# Designing a minibinder against an OmpH family outer membrane protein

A tyrosine stands out on one helix of the target, an OmpH family outer membrane protein from Saccharospirillaceae. It offers both an aromatic face and a hydrogen-bonding tip, with acidic residues and a nonpolar loop nearby.

Target sequence: MTTLISPRIFVSALLAFFVSAGAMAQSSGEARIAVLDQEYVLFQSEAAKQATAELRQSFGGEERRVRQLEEEVTELRARLDADAGLLTENELTSLNLQIESKLREREELVRRLQSAQQNRRQAFLREYESVLTSVLEDIIVEQNIVLLVSAAEVIYARPELDITPLALDRFNAAIAAGNN

Starting sequence of the 63-residue binder: MTLEEAKEKYKKELKEMKENGYFKLKARYILGSSLFNNPPLPFSDDYDEYADALDEVIKEVYD

This is the structural model for those sequences.
């Protein structure tokens, strides 16, 4: 009859293997670095496209007037060039005053459009900043990201580090779910 | 500036950036940030068209 080997030796060997394997596997495979273009996510989103459509509804008339004024100035300048030797001093002065008046109106409309665009940008940031933060927190946890760097601060990153497309898709989905 | 003029401007700038060693991520950030902070006029109806055009040209140049 063979006597069995001491169970104390068997238990000690198994414990050593588990500790070594577990520690090395966890420490070597989990840290991730990622890069994000936040402006791209915010302003290429479906929500940003909707905000632009709303702005167009409010200011489309002014934008069409800017284009019309540009065409009118172009026509008046072409007349000055074509007829310069045929126009009296009074006619030249009158055409230049018309051009100046149209350019002043254009500049005023452009200032209003620029102000409206800046106000849209600010309102959009206030409305959606918390949604973007929540989306990024989820991605950071899911991918075990230990450092997320802005594209503004990056000279180079490999394309697989760029989470911008993923963040955009998640941002769009989060807004769509919240609108229901 | 027209949408086609904007596409040609973006293409020229992106080709110059690529030739100067700019990677796609950085070129997209530089031009995208410029567009978002100083969009062209008349633009309130067309802003998204310029943004989509930039994306299209980035893919064309950097494929």
């Amino acid at each position: 009859m063979t006597t069995l080997i001491s169970p104390r030796i068997f238990v000690s060997a198994l414990l050593a293997f588990f500790v070594s394997a577990g520690a090395m596997a966890q420490s070597s495979g989990e840290a991730r670095i990622a890069v994000l273009d936040q402006e791209y996510v915010l302003f290429q989103s479906e929500a940003a496209k909707q905000a632009t459509a709303e702005l167009r509804q409010s200011f489309g008339g002014e934008e069409r007037r800017v284009r019309q004024l540009e065409e009118e100035v172009t026509e008046l300048r072409a007349r000055l060039d074509a007829d310069a030797g045929l126009l009296t001093e009074n006619e030249l002065t009158s055409l230049n005053l018309q051009i100046e008046s149209k350019l002043r109106e254009r500049e005023e409309l452009v200032r209003r459009l620029q102000s409206a665009q800046q106000n849209r940008r600010q309102a959009f940031l206030r409305e959606y900043e918390s949604v973007l933060t929540s989306v990024l927190e989820d991605i950071i946890v899911e991918q075990n990201i230990v450092l997320l760097v802005s594209a503004a601060e990056v000279i180079y990153a490999r394309p697989e580090l760029d989470i911008t497309p993923l963040a955009l898709d998640r941002f769009n989905a989060a807004i769509a779910a919240g609108n229901n | 500036m027209t949408l086609e003029e904007a596409k040609e401007k973006y293409k020229k700038e992106l080709k110059e950036m690529k030739e100067n060693g700019y990677f796609k991520l950085k070129a997209r950030y530089i031009l995208g940030s410029s567009l978002f902070n100083n969009p062209p006029l008349p633009f309130s109806d067309d802003y998204d068209e310029y943004a989509d055009a930039l994306d299209e040209v980035i893919k064309e140049v950097y494929d």

That tyrosine is Tyr40, and the binder's Arg28, Phe36 and Asp55 all rest against it. All structures and outcomes here are computational predictions, untested by experiment. Each step alters the binder and compares the result with the parent sequence, the best design up to that point.

## Step 1: Y29A/P39A

Tyr29, in the binder's second helix, lies against the target's Ala151 and Ala152, while Pro39, in the following loop, touches target Gln117. Replacing both with alanine ranks worse. No reliable bound arrangement emerges. Lost nonpolar surface or a looser loop could be responsible, but the effects cannot be separated.

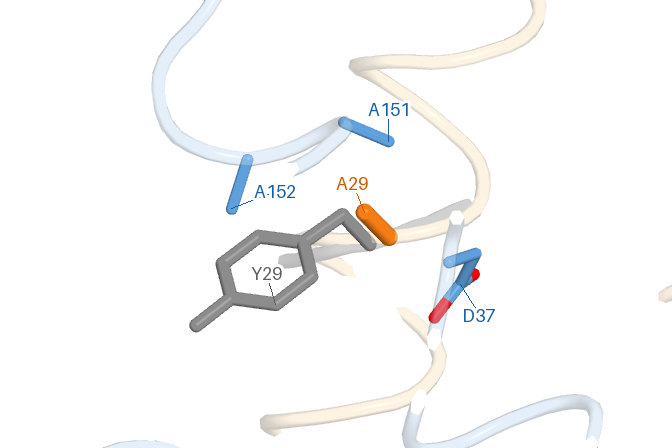
Y29A beside target Asp37, Ala151 and Ala152, with the old side chain in gray, the new one in orange and target residues in blue. These views use one predicted model apiece and draw its polar contacts as dashes; the discussion ignores those that don't recur across predictions.

## Step 2: L25E

Leu25, also in the second helix, nestles against the target's Val35 and Val154. Glutamate here is expected to reduce affinity. The variant cannot be placed with confidence, probably because a carboxylate gives up water beside these valines and gains no partner.

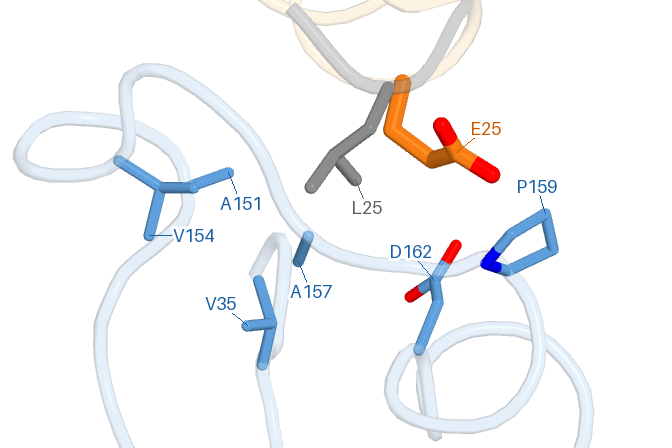
L25E overlaid on the parent's pose, near target Val35, Ala151 and Val154.

## Step 3: P42M

The binder's loop residue Pro42 contacts target Glu63 and Arg67. Methionine is predicted to be neutral. It reaches target Leu55 instead, while binder Asp46 takes over from Asp45 in the salt bridge to target Arg56. The loop seems to exchange one set of contacts for a comparable one.

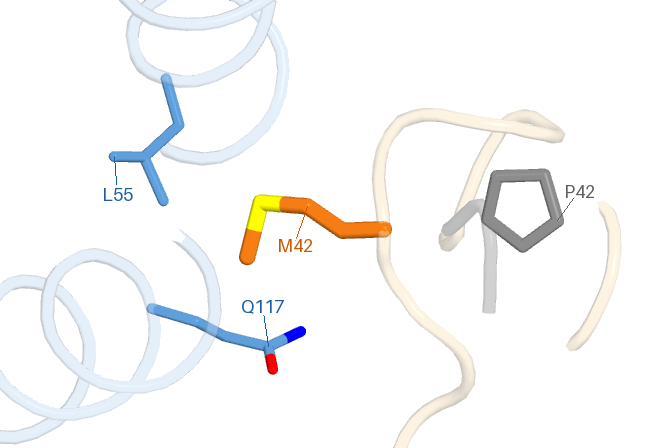
P42M near target Leu55 and Gln117, with the parent overlaid on the new pose.

## Step 4: S44D

Ser44, in the same loop, forms a backbone hydrogen bond with target Glu63. With aspartate, the design ranks about the same. Asp44 only grazes the target's Glu63 and Arg67, and binder Asp45 loses its salt bridge. New backbone hydrogen bonds from the binder's Pro40 and Pro42 may compensate.

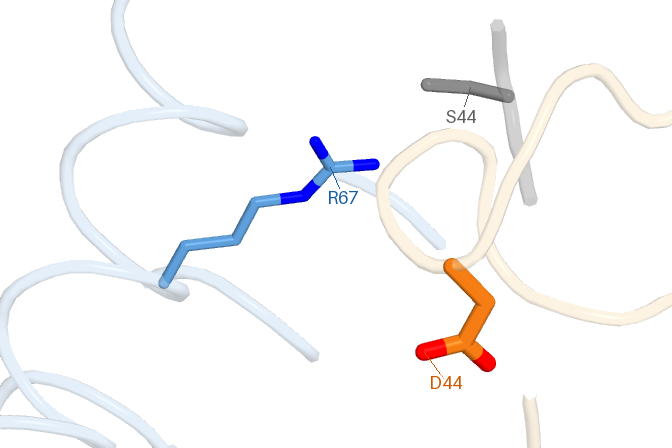
S44D near target Arg67, with the parent overlaid on the new pose.

## Step 5: R28K/D55E

In the binder's second helix, Arg28 forms salt bridges with target Asp37 and Asp162, hydrogen bonds to Thr164 and leans on Tyr40. In its third helix, Asp55 hydrogen bonds to target Tyr40 and Gln44. The double variant is expected to be a weaker binder, and its placement is uncertain. Both charges are preserved, so geometry likely matters: lysine lacks arginine's broad hydrogen-bonding head, and glutamate is longer than aspartate. Either could be the cause.

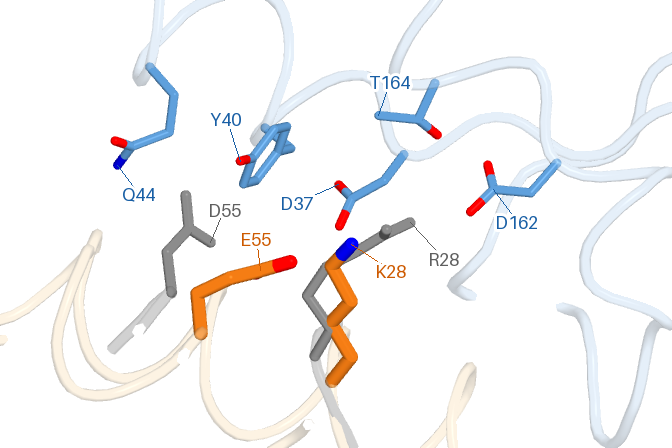
R28K/D55E among target Asp37, Tyr40, Gln44, Asp162 and Thr164.

## Step 6: D45F

The binder's loop residue Asp45 forms a salt bridge and a backbone hydrogen bond with target Arg56, but also sits near the like-charged Glu63. Phenylalanine is expected to enhance affinity. It keeps the backbone bond and lies against both target residues. Removing repulsion and adding nonpolar contact apparently outweigh the lost salt bridge. D45F joins the parent sequence.

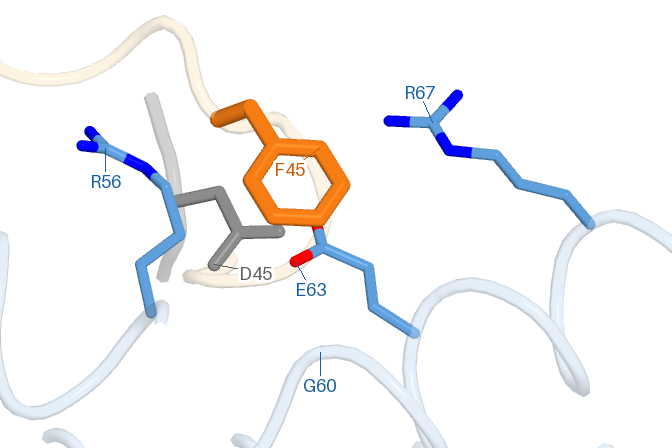
D45F beside target Arg56, Gly60, Glu63 and Arg67.

## Step 7: F45W/D52W

Binder Phe45 rests against target Arg56 and Glu63, and Asp52, in the third helix, pairs with target Lys49. Tryptophan at both positions is predicted to be deleterious. No dependable complex is obtained. Either bulky ring might crowd the interface, and position 52 also gives up its charge.

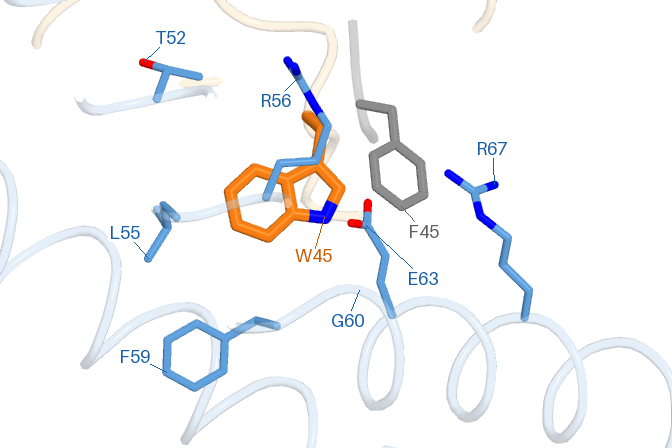
F45W overlaid on the parent's pose, near target Leu55, Arg56, Phe59 and Glu63.

## Step 8: F36M

Phe36, in the binder's second helix, touches the target's Glu39, Tyr40, Phe43 and Gln44, and its backbone hydrogen bonds to Arg121. Methionine is expected to hurt. It retains only the Glu39 and Phe43 contacts, and the binder shifts, with its Leu25, Leu41 and Tyr47 also losing contacts. A flexible chain probably cannot brace this patch as a flat ring does.

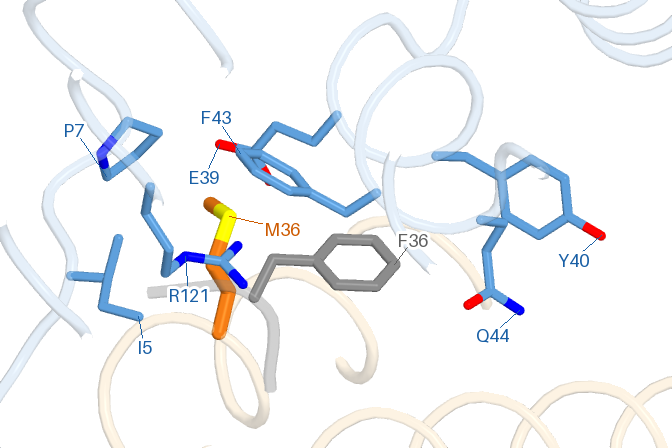
F36M among target Glu39, Tyr40, Phe43, Gln44 and Arg121.

## Step 9: D52E

The binder's Asp52, partner of target Lys49, is lengthened to glutamate. The ranking is essentially unchanged. Glu52 makes no lasting contact with the target, which suggests that this salt bridge contributes little.

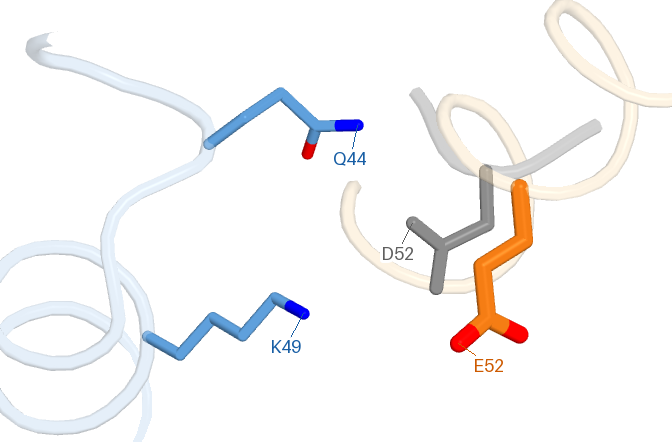
D52E near target Gln44 and Lys49.

## Step 10: F36Y

This substitution adds a hydroxyl to binder Phe36, whose ring sits among target Glu39, Tyr40, Phe43 and Gln44. It is predicted to be beneficial. Tyr36 keeps those neighbors and the backbone bond to target Arg121, consistent with a preference for a ring here. The contacts do not explain the gain, and some are lost elsewhere, including the salt bridge from binder Arg28 to target Asp37. F36Y is carried forward alongside D45F.

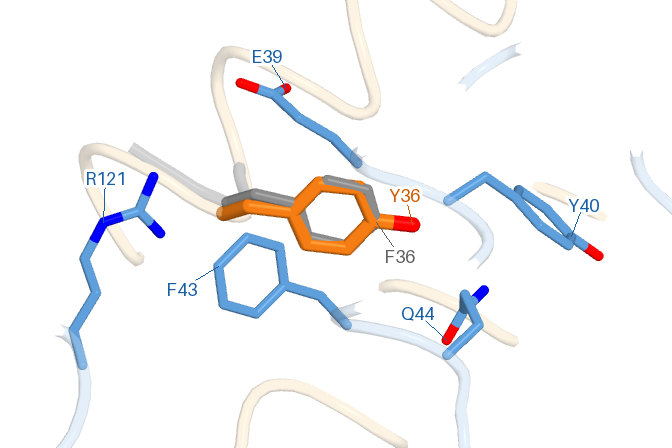
F36Y among target Glu39, Tyr40, Phe43, Gln44 and Arg121.

## Step 11: K26W

From the binder's second helix, Lys26 hydrogen bonds to the backbone of target Ala152. Tryptophan ranks far worse, and no trustworthy binding arrangement is found. A slender chain ending in an amine suits exposed backbone carbonyls, whereas a rigid indole probably cannot reach them without crowding.

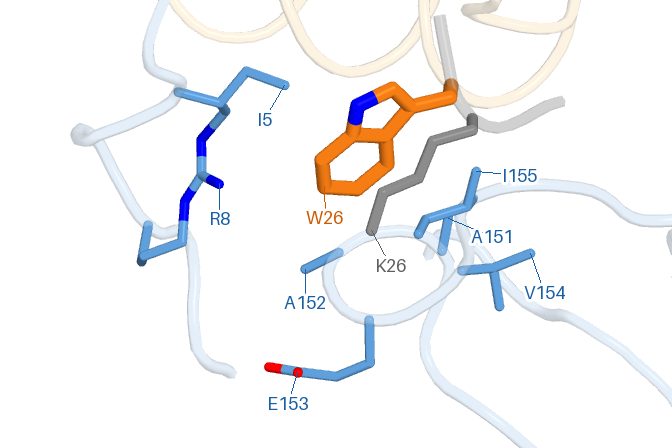
K26W beside target Ala151, Ala152, Glu153 and Val154.

## Step 12: N37K/D55A

Asn37, in the binder's second helix, hydrogen bonds to target Arg121, and binder Asp55 to target Gln44. Together, the substitutions are expected to reduce affinity sharply. Lys37 forms a salt bridge with target Glu39, while Ala55 has no stable contact. The new ion pair apparently cannot repay the lost hydrogen bonds, though neither substitution can be blamed individually.

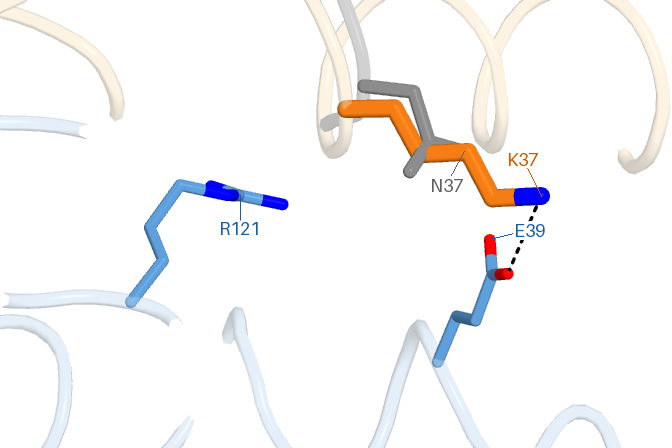
N37K near target Glu39 and Arg121.

## Step 13: Y29I/F43E

Binder Tyr29 covers target Ala151 and Ala152. The binder's own Phe43, in its loop, lies against target Glu63, Val66, Val110 and Leu113. This pair ranks worse. Ile29 keeps the alanine contacts and adds target Asp37, whereas Glu43 loses the ring's contacts and approaches the like-charged target Glu70. That makes F43E the likelier cause, although it is not tested alone.

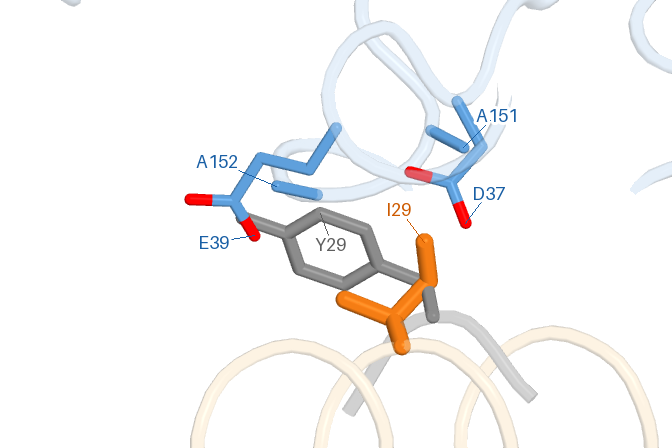
Y29I near target Asp37, Glu39, Ala151 and Ala152.

## Step 14: Y29F

Here binder Tyr29 loses only its hydroxyl, keeping the ring that meets target Ala151 and Ala152. Little change in affinity is expected. Phe29 holds those contacts and also touches target Asp37, while binder Arg28 regains its salt bridges. The hydroxyl appears dispensable.

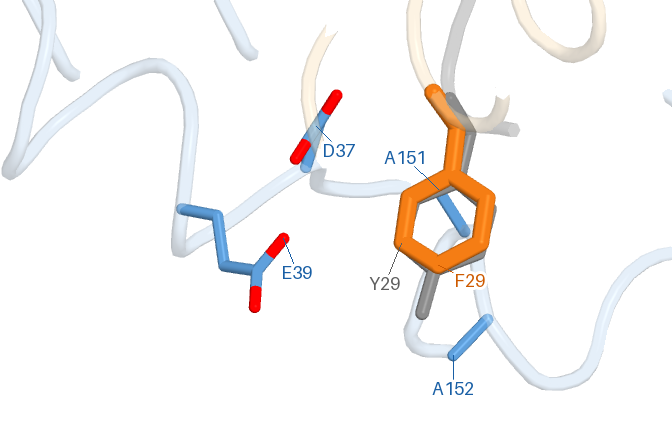
Y29F near target Asp37, Glu39, Ala151 and Ala152.

## Step 15: D46R

The binder's loop residue Asp46 only brushes target Thr52 and Arg56. Reversing its charge is predicted to be neutral. Arg46 comes near target Arg67, a like charge, while the binder's Leu25 and Arg28 recover contacts. These effects may cancel, or the position may be too peripheral to matter.

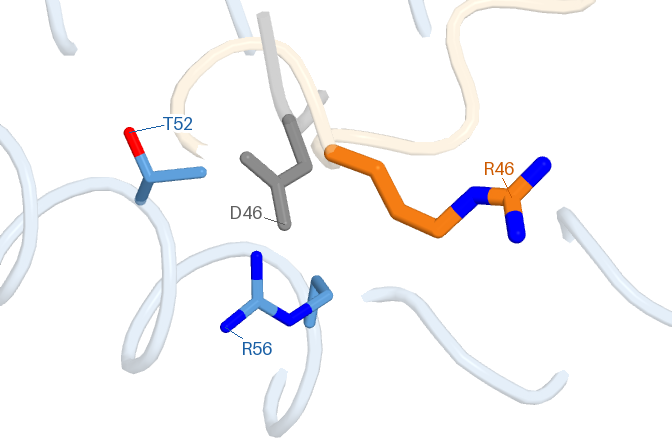
D46R near target Thr52 and Arg56.

## Step 16: F23S/D48T

Phe23, in the loop before the binder's second helix, touches target Tyr156, and Asp48, in the third helix, touches target Lys49. The variant is expected to be a much stronger binder. Ser23 has little contact with Tyr156, while Thr48 meets both Lys49 and target Thr52. Binder Arg28 also regains its bonds to target Asp37, Asp162 and Thr164.

Threonine's methyl group may improve the fit, or the smaller serine may let the helix settle. Arg28 recovers the same bonds in neutral Y29F, so they are unlikely to explain the gain alone. Neither substitution is isolated, and both enter the parent sequence.

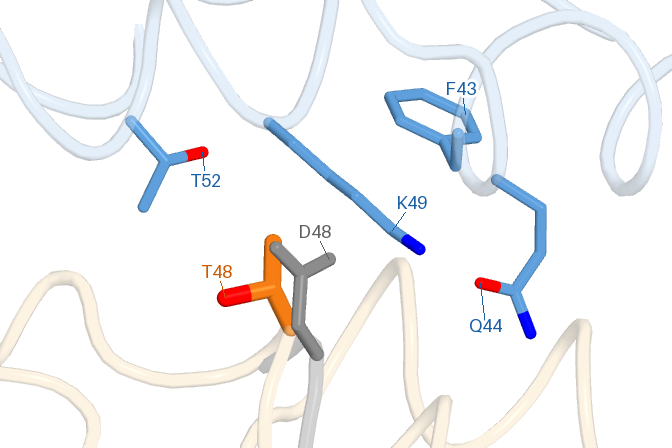
D48T among target Phe43, Gln44, Lys49 and Thr52.

## Step 17: A51H

Ala51, in the binder's third helix, makes a backbone hydrogen bond with target Gln44. Histidine is predicted to be strongly deleterious. Its ring contacts target Tyr40 and Gln44, and binder Asp52 gains a hydrogen bond to Gln44. However, binder Asp55 loses its own bond to Gln44, and binder Thr48 leaves target Thr52. The larger side chain probably wedges closely fitted helices apart.

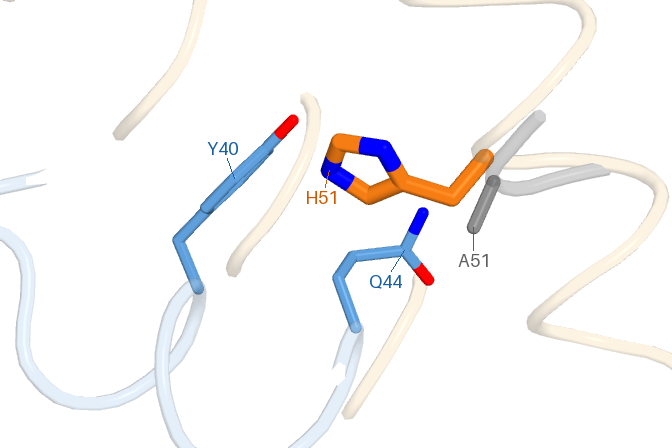
A51H beside target Tyr40 and Gln44.

## The resulting design

The best design carries F23S/F36Y/D45F/D48T and ranks far better than the start, with a confidently predicted interface.

Final sequence: MTLEEAKEKYKKELKEMKENGYSKLKARYILGSSLYNNPPLPFSFDYTEYADALDEVIKEVYD

In this model, binder Phe45 has different neighbors than when it was introduced, lying against target Leu55, Phe59, Leu113 and Gln117.

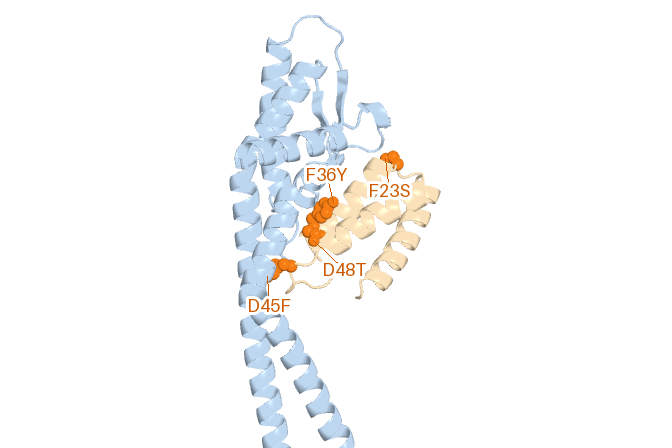
The final complex, with the target in pale blue, the binder in pale orange and the side chains that differ from the start as orange spheres.

## What this target wants from a binder

The predictions favor an aromatic ring at binder position 36, preferably tyrosine, against target Tyr40 and Phe43. They also favor phenylalanine over aspartate at binder position 45, leucine at 25 beside target Val35, and a small residue at 51. Keeping the binder's Phe43 and a ring at 29 looks prudent, as does taking Ser23 and Thr48 together.

Among polar contacts, the models favor binder Lys26 reaching the target backbone near Ala152. They also support keeping binder Arg28 between target Asp37 and Asp162, and binder Asp55 beside target Tyr40 and Gln44, although these are only changed in paired substitutions. Binder positions 42, 44, 46 and 52 tolerate the single substitutions tried.

The predictions disfavor acids on the nonpolar patches, bulky rings at binder positions 26 and 51, and a flexible chain at 36. On this target, a well-fitted side chain appears to count for more than an exposed salt bridge.